The starting design is a 92-residue minibinder set against a putative pterin-4-alpha-carbinolamine dehydratase.

Target sequence: MSGILAPEELTEALKRLPGWSGDGEGIERTAELPGFATAIAVVDRVAAIAEQLDHHPDIDIRWRTLTFRCSTHSAGGVTARDLDLAARIEEVLAGVS

Starting binder sequence: DDDDKRRKYDVTIRDGDGKEATLEIELDEDGKIRIVRIREGSAAVAVAHLKAVLALLAAGMSLEDAILEAADRLGFVILDLSSSEAELEFDD

The predicted pose of the binder on its target:
Amino acid sequence: MSGILAPEELTEALKRLPGWSGDGEGIERTAELPGFATAIAVVDRVAAIAEQLDHHPDIDIRWRTLTFRCSTHSAGGVTARDLDLAARIEEVLAGVS
Amino acid sequence: DDDDKRRKYDVTIRDGDGKEATLEIELDEDGKIRIVRIREGSAAVAVAHLKAVLALLAAGMSLEDAILEAADRLGFVILDLSSSEAELEFDD
Repeated sequence: MSGILAPEELTEALKRLPGWSGDGEGIERTAELPGFATAIAVVDRVAAIAEQLDHHPDIDIRWRTLTFRCSTHSAGGVTARDLDLAARIEEVLAGVS
Repeated sequence: DDDDKRRKYDVTIRDGDGKEATLEIELDEDGKIRIVRIREGSAAVAVAHLKAVLALLAAGMSLEDAILEAADRLGFVILDLSSSEAELEFDD
């Protein structure tokens, strides 16, 4: 049973994910990278992580600006899997900035 | 001509292992990629296709031809490819 986070649980979780925002239906993070090649490299790394977790984000690529959106559609909202994915995305972003 | 219209391509692809992905590629008024949206399915399949598309664009190929050629070179099957026009502004 993948538990949809209660509003208070999500609020507390987002305090530990600075730069992420949203609600129980989805969370998102926008980041501007040093250049387009770096942005594509970040997306490539995130895609590999998503395969490992079998959990994939929506990704918008606008030149060197990326937006990641995470939700668990089968559960109908944000779950711990989305928080895990978001944390891994932050590790990737930290590694290239 | 059509300078104030933006074209959007919706692409659904499948790799040799049967993994599928959907991409939306939207152009600006100059015909350059404004945004790529990776949705549903395998992000890895989508990124592999996108990287090949970008390389072909850099070599001078049109976007539509690059989408098709990239899939062919990767051995991906294009399950759906459609284009449409999008609004340049979002005012009410």

The binder's third strand pairs with a target strand: binder V36 and I38 form backbone hydrogen bonds with target I61 and I59, and binder R39 forms salt bridges with target D58 and D60. Alongside, the binder's first helix lies against target F36, I40, D44, A47 and E51. All structures and binding effects here come from computer modelling, not from measurement.

The first trial mutates the starting design, our current lead, from R to Q at position 37 and L to Y at position 54. Strand residue R37 grazes target I59 and D60, while helix residue L54 packs on target F36 and I40. Swapped in, the pair is predicted to impair binding. Y54 keeps F36 but loses I40, perhaps because a rigid ring fits this nonpolar patch less well. Binder R39 and A43 also lose hydrogen bonds.

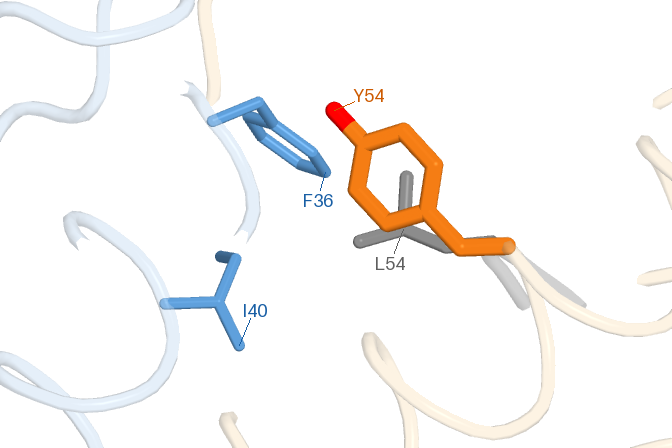
L to Y at position 54 beside target F36 and I40, with the old side chain gray, the new one orange and target residues blue. In every panel, a dashed line is a polar contact in that particular model; the text goes by what most predictions agree on, which may be fewer bonds.

Trial 2 changes V to L at position 36 and R to W at position 37. V36 packs and pairs with target I61, and R37 skims the same strand. The modelled verdict is strongly detrimental. L36 loses the backbone bond, W37 rests on target D58 and D60, and binder I33 now pairs with target W63. The larger side chains seem to shift how the strands meet.

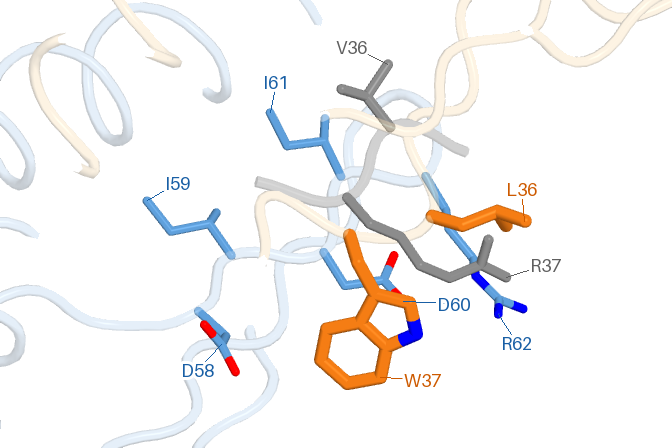
V to L at position 36 and R to W at position 37, with target D58 through R62.

Trial 3 makes K to Y at position 19 and L to V at position 54. K19, on the binder's second strand, forms a salt bridge with target E51, and L54 covers target F36 and I40. Computed binding is weaker. Neither new residue holds a steady contact: tyrosine lacks the charge, and valine is probably too short.

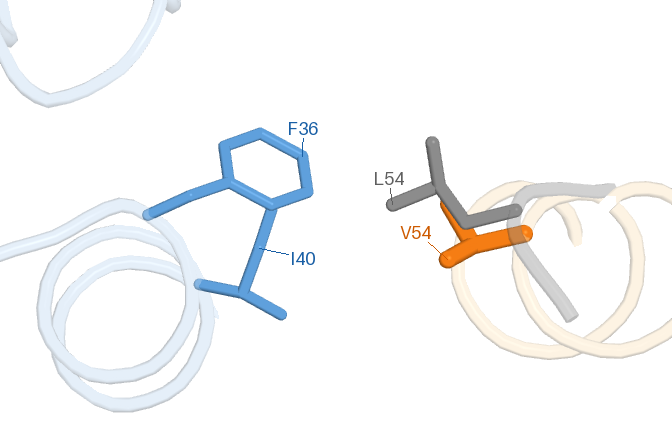
L to V at position 54, near target F36 and I40.

Trial 4 brings E to L at position 40 and K to M at position 51. Binder E40 barely reaches target D58, whereas helix residue K51 forms a salt bridge with target D44. These mutations greatly impair predicted binding. L40 finds target D58 and H73, and M51 packs on target I40, but K51's bridge and binder R39's bridge to D60 disappear. The new packing apparently cannot replace the paired charges.

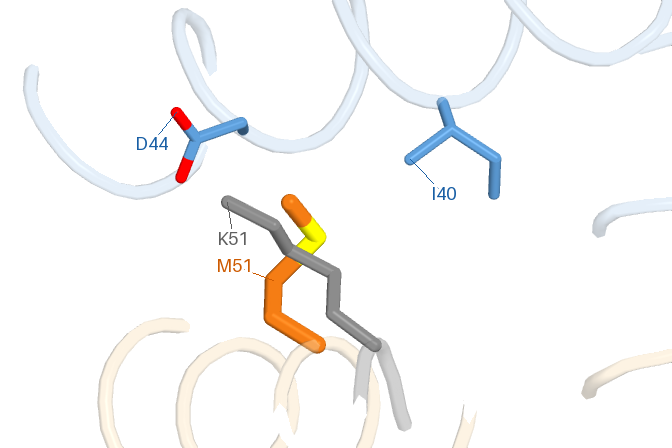
K to M at position 51, with target I40 and D44.

Trial 5 changes V to R at position 47 and L to M at position 50, both in the binder's helix. V47 packs on target D44 and A47, and L50 brushes target I40 and I61. The prediction is highly unfavorable, and the model cannot place the binder confidently. Arginine may be too large between the helices, but there are no reliable contacts to check.

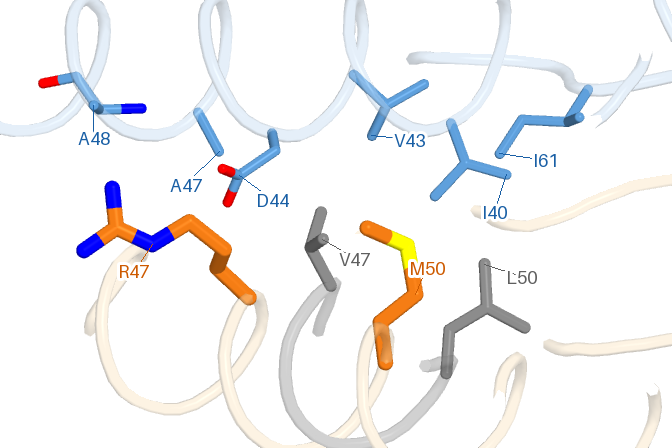
V to R at position 47 and L to M at position 50, near target I40, D44, A47 and I61.

Trial 6 combines R to A at position 34, I to A at position 35, R to Q at position 39 and A to G at position 43. R34 sits near like-charged target R62, I35 packs on D60 and R62, R39 bridges D58 and D60, and A43 touches target A47 and H56. Computed binding is much weaker. Q39 has no salt bridges, A35 keeps only R62, and G43 makes only glancing contact. Losing R39's charge is a plausible cause, though it is not isolated.

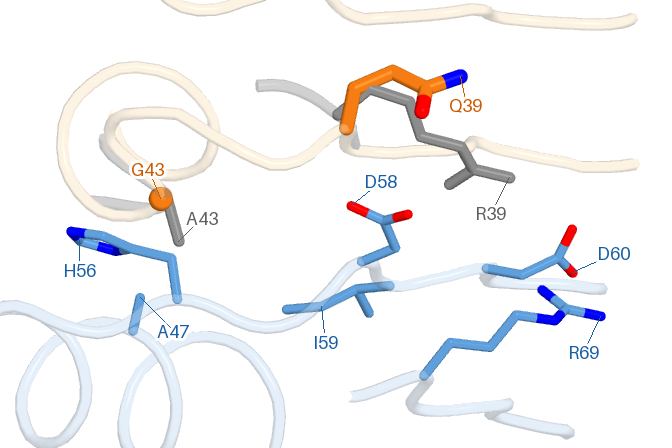
R to Q at position 39 and A to G at position 43, with target A47, H56, D58 and D60.

Trial 7 introduces I to N at position 35, I to L at position 38, G to N at position 41 and V to K at position 47. The isoleucines lie on the target's strand, loop residue G41 grazes target H56, and V47 meets the target's helix. The set severely impairs modelled binding and leaves no trustworthy pose. As in trial 5, a long charged residue at 47 is one suspect.

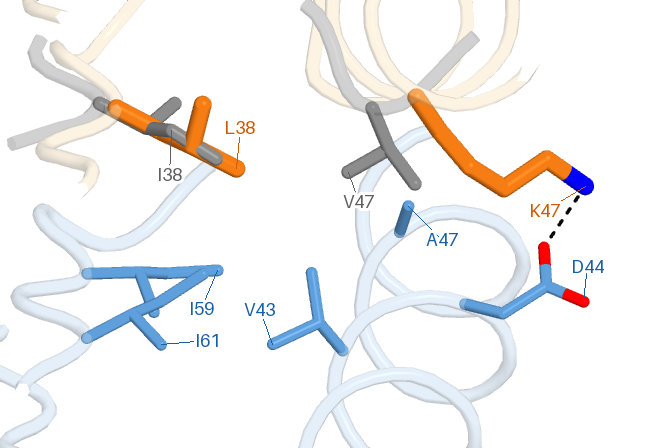
I to L at position 38 and V to K at position 47, near target V43, D44, A47 and I59.

Trial 8 puts V to Y at position 36 and I to W at position 38, the residues paired with target I61 and I59. The computed effect is strongly detrimental, and the binder's placement is uncertain. Large rings may hold the strands too far apart to hydrogen bond.

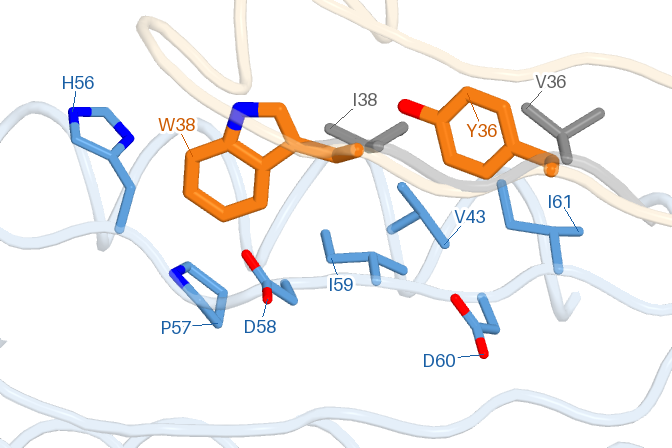
V to Y at position 36 and I to W at position 38, laid onto the earlier pose beside target I59 and I61.

Trial 9 makes K to R at position 19, I to V at position 38, A to S at position 43 and L to K at position 50. The originals meet target E51, I59, A47 and H56, with L50 lightly touching I40 and I61. Predicted binding is far weaker, without a dependable pose. Three mutations are conservative, so suspicion falls on the charge introduced at 50, amid nonpolar neighbors.

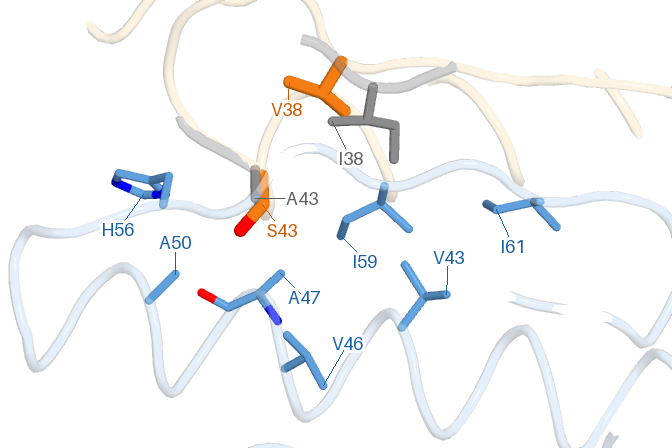
I to V at position 38 and A to S at position 43, laid onto the earlier pose near target A47, H56 and I59.

Trial 10 changes I to E at position 35, I to F at position 38, A to E at position 43 and L to M at position 54. The isoleucines pack along the target's strand, and A43 and L54 meet either end of its helix. Together the mutations sharply reduce predicted binding. F38 and M54 still pack, E35 bridges target R62 and E43 bonds to target H56. However, the glutamates also approach target D60 and E51, and repulsion may outweigh those gains.

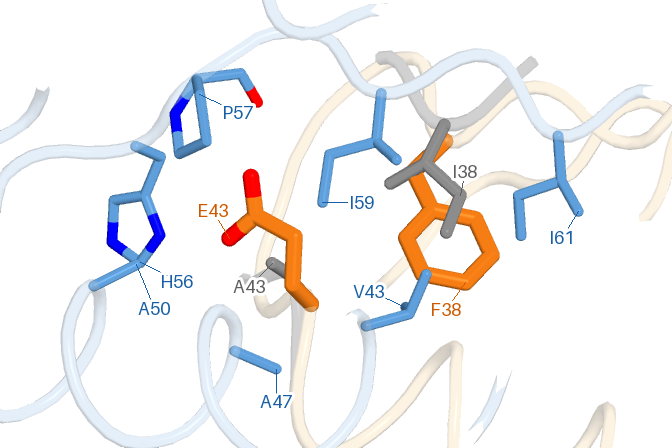
A to E at position 43 and I to F at position 38, with target V43, A47, H56, I59 and I61.

Trial 11 makes R to A at position 37 and E to I at position 40, where both originals only skim the target's strand. The model finds this very detrimental. The replacements touch just as lightly, so their own contacts do not explain it. The effect may be indirect, since binder R39 loses its packing on target D58 and its bond to I59's backbone.

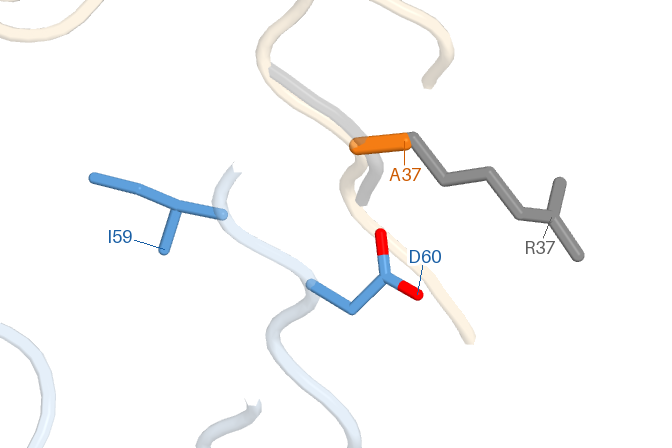
R to A at position 37, beside target I59 and D60.

Trial 12 changes D to N at position 2, D to L at position 3, R to A at position 34 and E to D at position 89. Only R34 has a steady target neighbor, R62. Computed binding is essentially unaltered. A34 removes the like-charge encounter, which suggests that it costs little and that this mutation is not what hurt in trial 6.

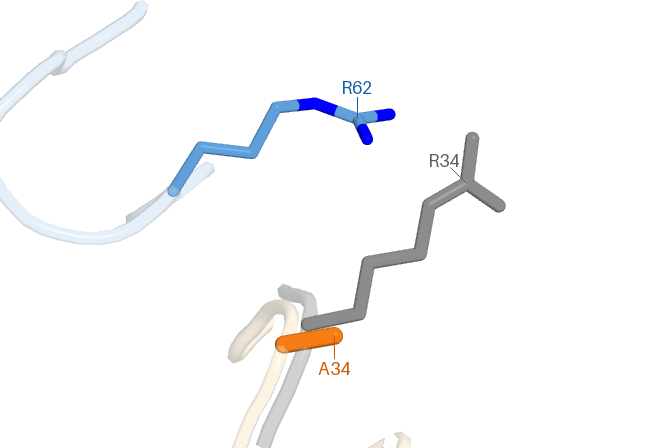
R to A at position 34, beside target R62.

Trial 13 makes A to T at position 43 and H to L at position 49. A43 packs on target A47 and bonds through its backbone to H56, while H49 has no steady contact. The pair boosts predicted binding and becomes the current lead. T43 keeps alanine's contacts and adds a hydrogen bond to H56, plausibly helping because it does so without glutamate's charge. L49 stays off the interface but could contribute through the binder's fold.

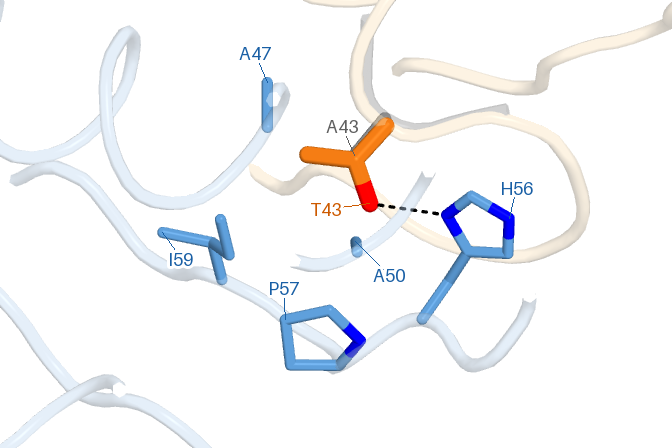
A to T at position 43, with target A47, A50 and H56.

Trial 14 changes R to L at position 34 and I to W at position 35, both beside target R62. The modelled verdict is detrimental. W35 still packs on R62, but target D60 trades its salt bridge with binder R39 for one with R37. The bulky ring may be rearranging the strand's contacts.

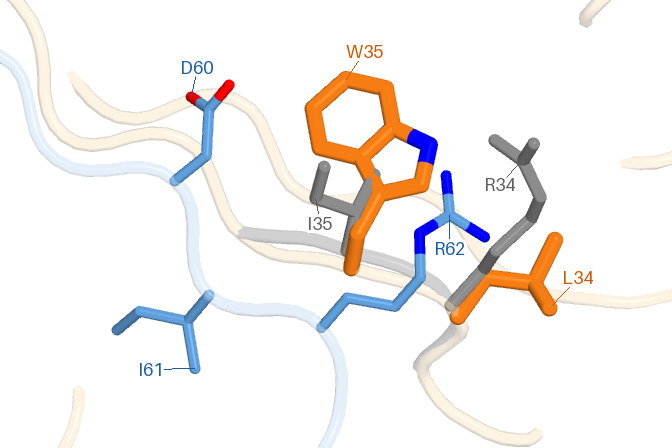
R to L at position 34 and I to W at position 35, with target D60, I61 and R62.

Trial 15 introduces L to E at position 50 and L to K at position 54. These leucines face target F36, I40 and I61. Computed binding is much weaker, and no convincing pose emerges. Burying charges against this nonpolar surface is probably costly.

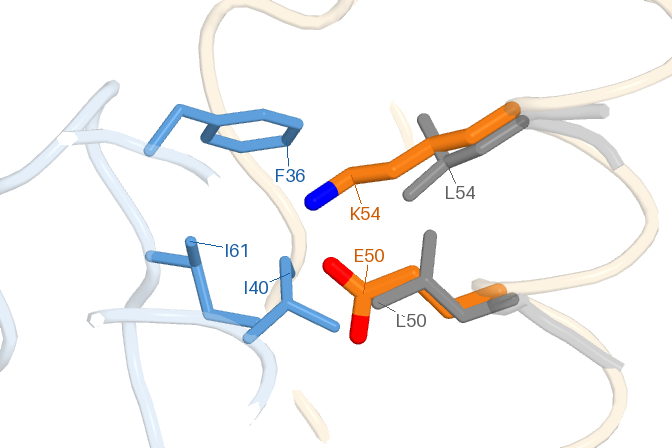
L to E at position 50 and L to K at position 54, laid onto the earlier pose near target F36, I40 and I61.

Trial 16 makes K to R at position 32, I to V at position 35, E to D at position 40 and D to Q at position 92. In the current lead, only I35 among these steadily touches the target, at R62. The set improves predicted binding, and all four are carried forward. V35 still packs on R62 and D40 just reaches target D58, so the contacts offer no clear explanation.

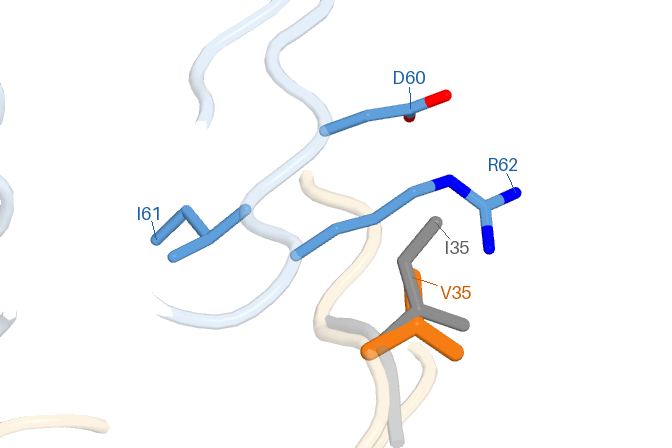
I to V at position 35, with target D60, I61 and R62.

Trial 17 combines K to P at position 19, G to F at position 41, S to E at position 42 and V to A at position 47. K19 and S42 both hold target E51, G41 grazes H56, and V47 packs on D44 and A47. The prediction is strongly unfavorable. F41 gains contact with H56, but the polar links to E51 vanish and A47 of the binder scarcely reaches the opposite helix, probably a poor trade.

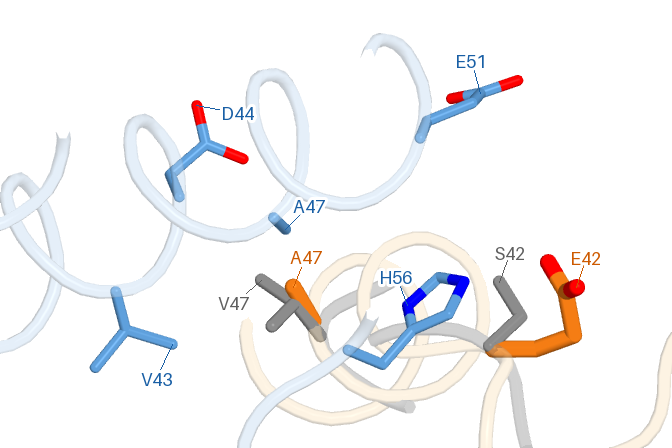
V to A at position 47 and S to E at position 42, with target D44, A47, E51 and H56.

Trial 18 changes G to R at position 41, near target H56, and L to F at position 54, on target F36 and I40. Computed binding is far weaker. R41 bridges target D54 and packs on H56, yet binder R39 loses its bridge to D58 and S42 its bond to E51. The loop may need glycine's flexibility, and F54, like tyrosine earlier, misses I40.

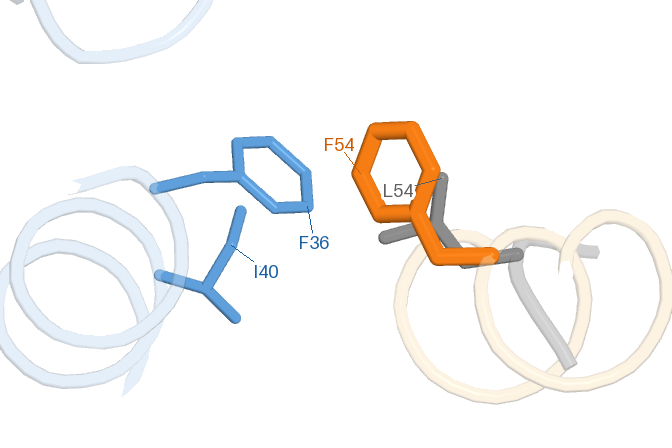
L to F at position 54, beside target F36 and I40.

Trial 19 makes I to K at position 38 and L to V at position 50. I38 pairs with target I59, and L50 lightly touches I40 and I61. The mutations greatly impair predicted binding. K38 keeps the pairing and bonds to the backbone of target P57, but V50 loses contact, and binder R39, V47 and L54 each give up an interaction. Both strand and helix appear to sit less snugly.

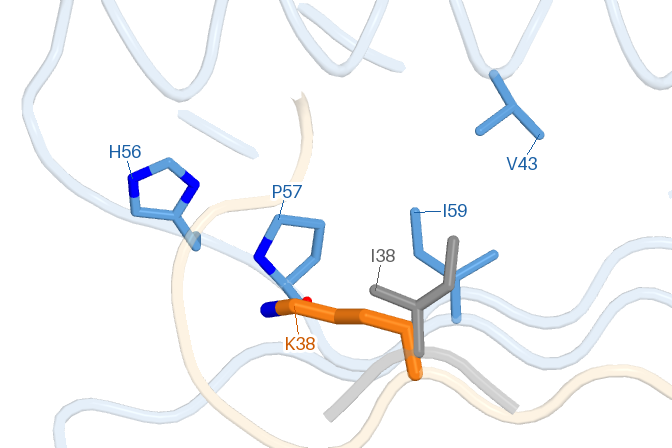
I to K at position 38, with target V43, H56, P57 and I59.

The best design overall comes from trial 16 and retains the mutations of trial 13. Its interface is confidently modelled, and it is predicted to bind better than the start.

Final binder sequence: DDDDKRRKYDVTIRDGDGKEATLEIELDEDGRIRVVRIRDGSTAVAVALLKAVLALLAAGMSLEDAILEAADRLGFVILDLSSSEAELEFDQ

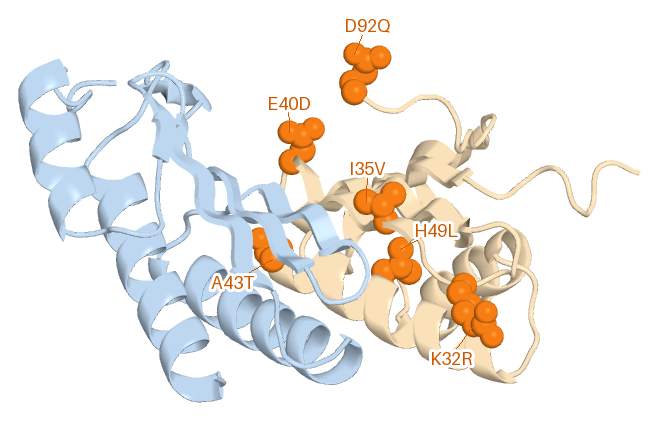
The final complex, with the target pale blue, the binder pale orange and side chains that differ from the start as orange spheres.

What does this target want? Because mutations came in groups, preferences at single positions are inferences. The predictions favor a binder strand with V36 and I38 paired to target I61 and I59, a modest nonpolar residue at 35, and R39 facing target D58 and D60. They favor K19 and S42 at target E51, and K51 at target D44. On the binder's helix, they favor a small, neutral hydrogen bonder, T43, beside target H56, a compact V47, and leucines at 50 and 54 toward the nonpolar patch around target F36 and I40. They argue against charges at 38, 47, 50 or 54, aromatic rings along the paired strand or at 54, replacing G41, and new contacts bought at the expense of R39's.